# Reading a nanobody interface, edit by edit

Our starting design is a nanobody modelled against a DUF3887 domain-containing protein from Deinococcus wulumuqiensis. It sits across a target helix and reaches a neighbouring loop.

Target: MAGLALAGCAPRASQTQAALPVTPLGEPEYRALIAPFSEDLQALGVQVERASVYRYTGTAPDAFAQATREFYQRYPGFCPLQGGFFAAENRPVFLTLAARGTEIRGFVYDQAERPRLPFAYFEGRSRETLGPAVCPPREGR

Starting design: QVQLQESGGGLVQPGGSLRLSCAASGTFVRNNVLGWYRQAPGKERELVASIGLRGSTHYAESVEGRFTISRDNVKNTLYLQMNSLKPEDTAMYYCRDVLSGSWGQGTQVTVSS

Numbering runs sequentially along each chain, without an antibody scheme. The binder's Val33, Leu47, Ser50, Val98 and Leu99 cover the helix around target Ala43 and Leu44, while its Tyr37 and Arg96 engage target Asp40. In CDR2, residues 53 to 56 make backbone hydrogen bonds to target Glu128.

Every structure and outcome here is a prediction model's view of the interface, with nothing measured in a lab.

## 1. S56E and L99N

Binder Ser56 hydrogen-bonds to target Glu128, and Leu99 in CDR3 rests against target Leu44. Do S56E and L99N damage binding?

Result: They do; predicted binding suffers greatly, and the variant has no reliable placement. Glutamate probably repels Glu128, while polar asparagine would cover Leu44 poorly. Either could be responsible.

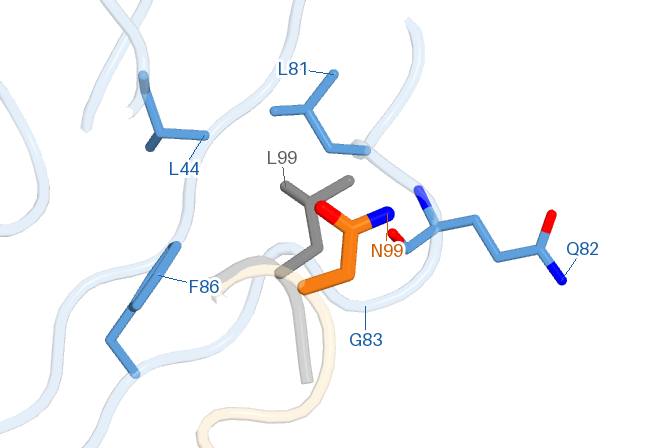
L99N is overlaid on the earlier pose, with the old side chain gray, the new one orange, and target residues including Leu44 and Phe86 blue. Here and below, any dashes link polar atoms that lie close in one sampled model; the description keeps to bonds found in a majority of the models.

## 2. G52E and L99A

Gly52 in CDR2 only grazes target Glu128, and binder Leu99 covers target Leu44. If we introduce G52E and L99A, should we expect improvement?

Result: No, expect a steep decline. No convincing arrangement emerges. Glutamate may bring unwanted bulk and negative charge toward Glu128, and alanine may be too short to reach Leu44.

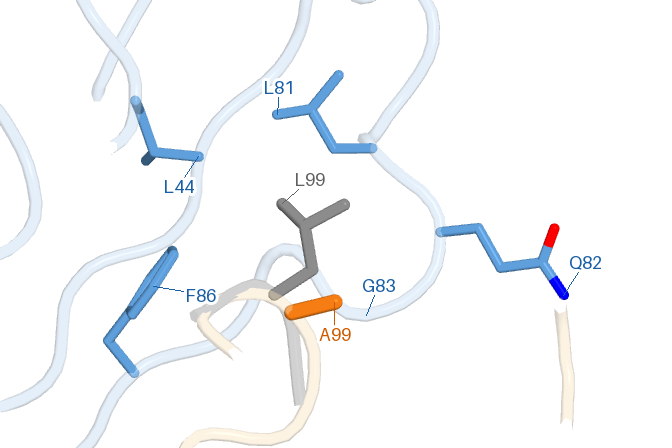
L99A is overlaid on the earlier pose near target Leu44, Gly83 and Phe86.

## 3. S100D and G101R

In CDR3, Ser100 brushes target Gly83, and Gly101 has no lasting partner. Suppose we can afford only variants that improve binding. Does S100D with G101R qualify?

Result: It doesn't; predicted binding drops sharply, and the nanobody's position becomes uncertain. The added charges or the loss of a flexible glycine might disturb CDR3, but we cannot separate their effects.

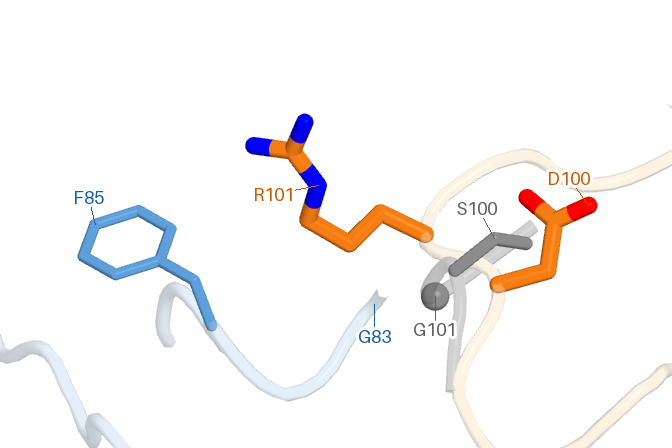
S100D and G101R appear beside target Gly83 and Phe85.

## 4. G52D and S100G

Binder Gly52 and Ser100 make only glancing contact, with target Glu128 and Gly83 respectively. Are G52D and S100G expected to increase affinity?

Result: No; a large decrease is expected, with no dependable pose. As in variant 2, an acid near Glu128 is a plausible cause, although the new glycine could also loosen CDR3.

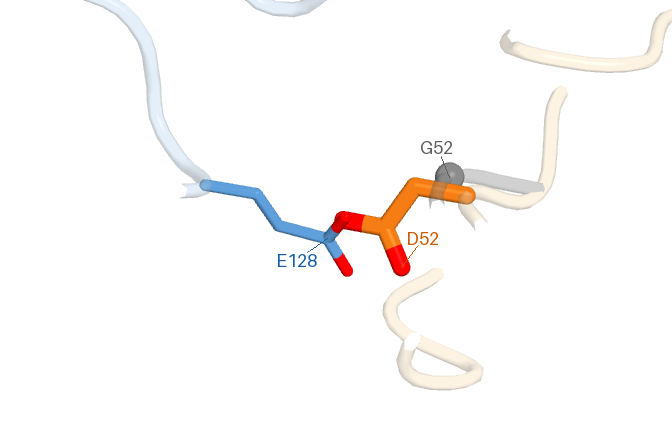
G52D is overlaid on the earlier pose next to target Glu128.

## 5. R54G and H58T

In CDR2, Arg54 lies against target Glu128 and bonds to it through the backbone, while His58 skims target Gln42 and Arg127. After R54G and H58T, how does the binder compare with the current lead, still our starting design?

Result: It is predicted to bind far worse, and its contacts cannot be read reliably. Glycine removes the side chain beside Glu128 and may make the turn too mobile. Losing histidine could contribute.

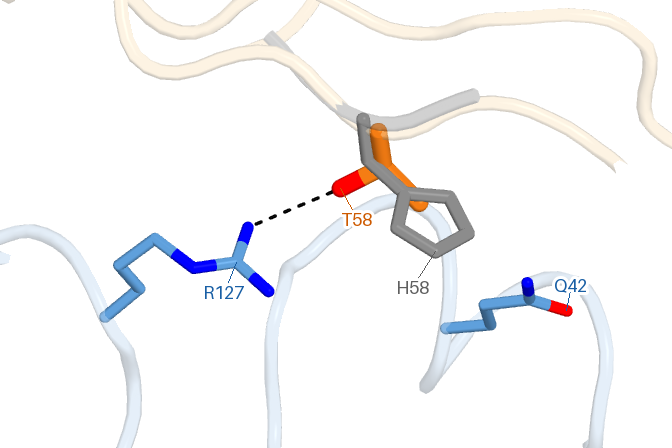
H58T is shown with target Gln42 and Arg127.

## 6. R54K and S56Q

Binder Arg54 and Ser56 both hold target Glu128, the serine using its hydroxyl as well as its backbone. Do R54K and S56Q harm binding?

Result: They do; modelled binding weakens, and the pose is in doubt. Lysine preserves the positive charge, so suspicion falls on glutamine, which may be too long to reproduce serine's hydrogen bond. Neither edit is isolated, however.

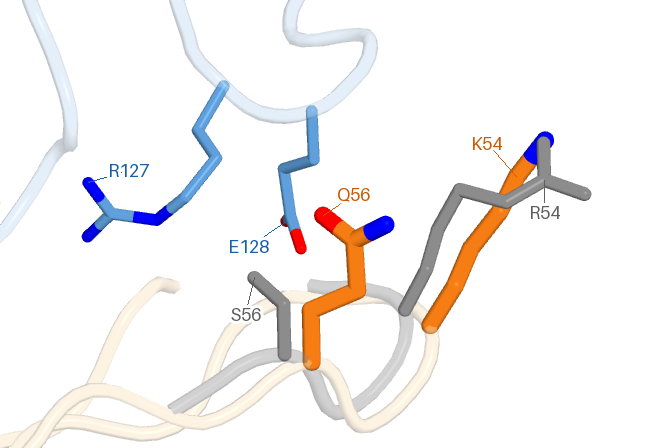
R54K and S56Q appear beside target Arg127 and Glu128.

## 7. S56R and R96F

Binder Ser56 bonds to target Glu128, and Arg96 in CDR3 forms a salt bridge with target Asp40. Should we expect S56R and R96F to improve the binder?

Result: No, expect a severe decline. The complex takes no trustworthy shape. Phenylalanine cannot form the salt bridge, and arginine at 56, despite a charge that complements Glu128, may be too bulky.

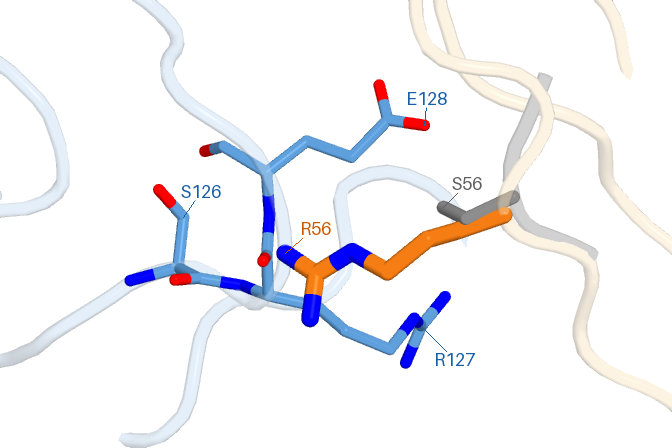
S56R is overlaid on the earlier pose near target Ser126, Arg127 and Glu128.

## 8. F28L and R54Q

Phe28 in CDR1 has no consistent target contact, while binder Arg54 leans on target Glu128. If we pay only for improvements, does F28L with R54Q qualify?

Result: It qualifies; predicted binding rises greatly, and this variant becomes the current lead. Gln54 keeps the Glu128 contacts and adds a hydrogen bond to the backbone of target Thr129. An amide suits such a partner and may explain the gain. Leu28 makes no steady contact, but could help indirectly.

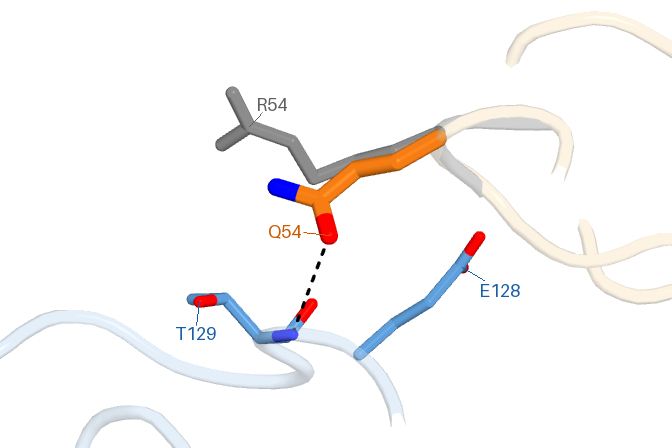
R54Q is shown with target Glu128 and Thr129.

## 9. G52Y and R96S

Binder Gly52 just reaches target Glu128, and binder Arg96 pairs with target Asp40. Are G52Y and R96S expected to raise affinity?

Result: No; a large fall is expected, and the binder cannot be placed with confidence. Tyrosine may crowd the space beside CDR2, while serine has neither the reach nor the charge to replace arginine.

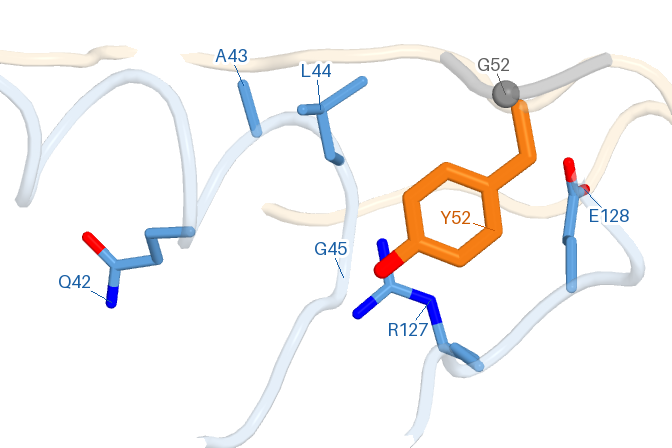
G52Y is overlaid on the earlier pose near target Ala43, Leu44 and Glu128.

## 10. H58S

Binder His58 lightly touches target Gln42 and Arg127. Following H58S alone, how does the variant compare with the current lead?

Result: It is predicted to bind worse. Ser58 still grazes Arg127 but no longer reaches Gln42. Because this edit stands alone, we can assign the loss to it. The histidine ring perhaps fills useful space at the rim or supports CDR2.

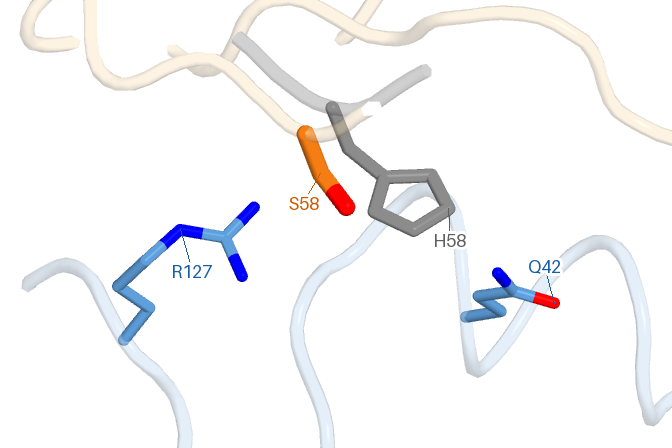
H58S appears with target Gln42 and Arg127.

## 11. S50M

Ser50 in CDR2 nestles against target Ala43 and hydrogen-bonds to its backbone. Does S50M damage binding?

Result: It does; computed binding suffers badly, leaving no credible pose. Methionine lacks the hydroxyl for that bond and is probably too large for such a close approach to the helix.

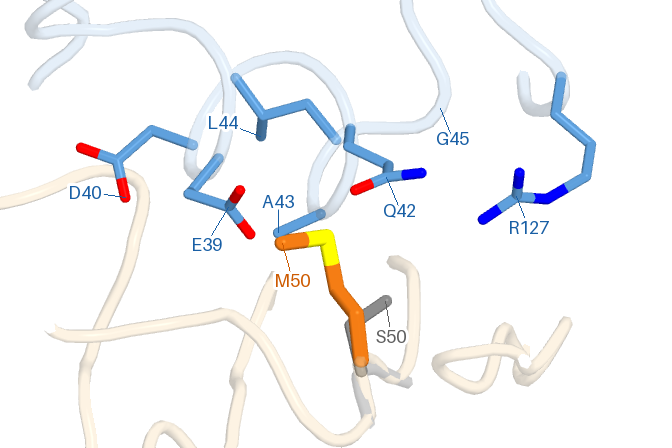
S50M is overlaid on the earlier pose near target Gln42, Ala43 and Leu44.

## 12. V33I and Q54G

Val33 in CDR1 sits against target Leu44, and binder Gln54 links target Glu128 and Thr129. If we introduce V33I and Q54G, should the binder improve?

Result: No, expect a major decline, with the interface left unresolved. Glycine cannot make the side-chain bond to Thr129 and, as in variant 5, may slacken the turn. Isoleucine's extra carbon could also crowd Leu44.

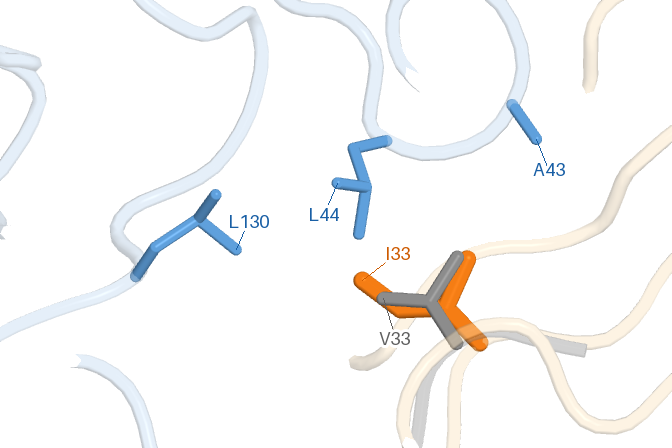
V33I is shown with target Ala43, Leu44 and Leu130.

## 13. R30S and G101K

Neither Arg30 in CDR1 nor Gly101 in CDR3 touches the target consistently. On a budget reserved for improvements, does R30S with G101K earn a place?

Result: It does; predicted binding goes up, and both edits join the current lead. Lys101 hydrogen-bonds to the backbones of target Gly83 and Phe85 and lies against Phe86. Binder Val98 also gains contact with Phe86 while giving up target Ala43. Lysine's amine suits backbone carbonyls and its carbon chain suits an aromatic ring, which plausibly explains the gain, though Ser30 may contribute without a steady contact.

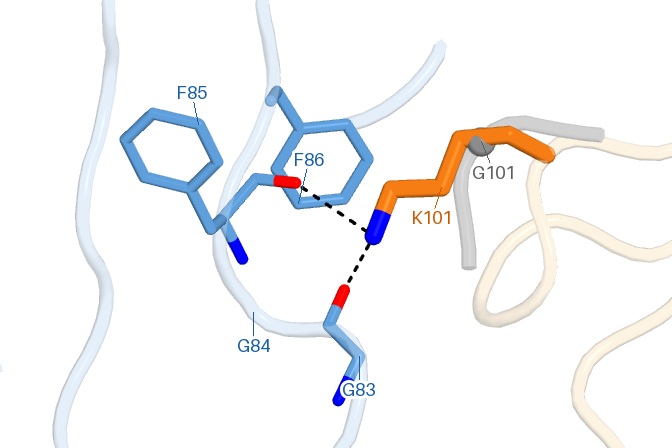
G101K appears beside target Gly83, Gly84, Phe85 and Phe86.

## 14. N32S

Asn32 in CDR1 has no regular partner on the target. Is N32S expected to increase affinity?

Result: Yes, an increase is expected, and the edit is carried into the current lead. Ser32 has no regular partner either, so the contacts do not explain the gain. An effect on the shape of CDR1 is one possibility.

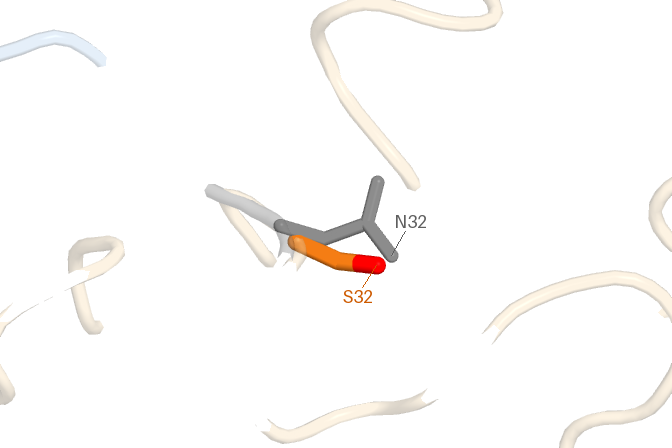
N32S is shown with no target residue close enough to draw.

## 15. L99F and K101R

Binder Leu99 now rests on target Leu44 and Gly83, and binder Lys101 engages target Gly83, Phe85 and Phe86. After L99F and K101R, how does the variant compare with the current lead?

Result: It is predicted to bind far worse. Phe99 retains Leu44, and Arg101 bonds to the Phe85 backbone and lies against Phe85 and Phe86, but both lose Gly83. Binder Tyr37 also loses its packing against target Glu39. The larger side chains may shift the fit, though neither can be blamed alone.

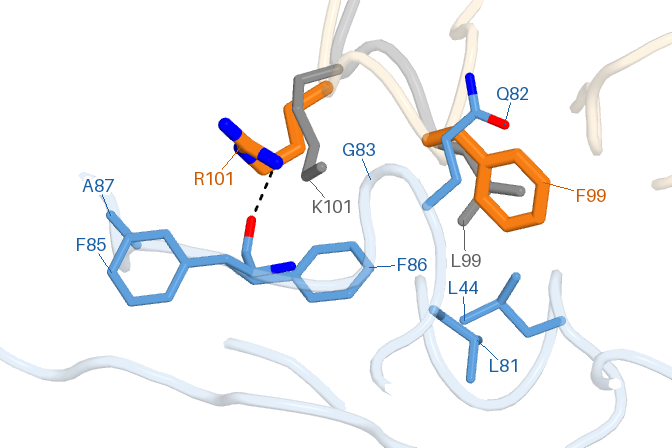
L99F and K101R appear with target Leu44, Gly83, Phe85 and Phe86.

## What this target wants

The best design is variant 14, which carries F28L, R30S, N32S, R54Q and G101K. It has a confidently modelled interface and is predicted to bind far better than the start.

Final design: QVQLQESGGGLVQPGGSLRLSCAASGTLVSNSVLGWYRQAPGKERELVASIGLQGSTHYAESVEGRFTISRDNVKNTLYLQMNSLKPEDTAMYYCRDVLSKSWGQGTQVTVSS

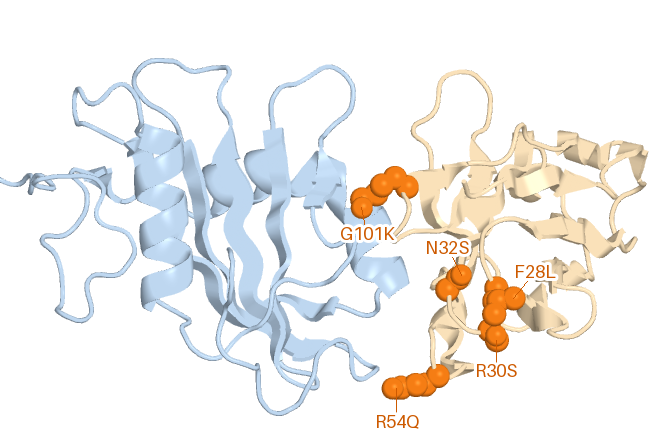
The final complex shows the target in pale blue and the binder in pale orange, with side chains that differ from the start as orange spheres.

Along the target helix, the predictions favor aliphatic cover from binder Val33, Leu47, Val98 and Leu99, a small hydroxyl at binder position 50, and Tyr37 and Arg96 as partners for target Asp40. Around target Glu128 and Thr129, they favor a CDR2 that offers its backbone, with glycine at 52, glutamine at 54 and serine at 56, plus histidine nearby at 58. For target Gly83 to Phe86, they favor the design with a slender lysine at binder position 101. Away from direct contact, serine is preferred to asparagine at binder position 32.

The clearest edits to avoid are S50M and H58S, each tested alone. Paired edits argue more tentatively against acids near target Glu128, bulk at binder positions 52 and 56, glycine at 54, and replacing Arg96 or Leu99.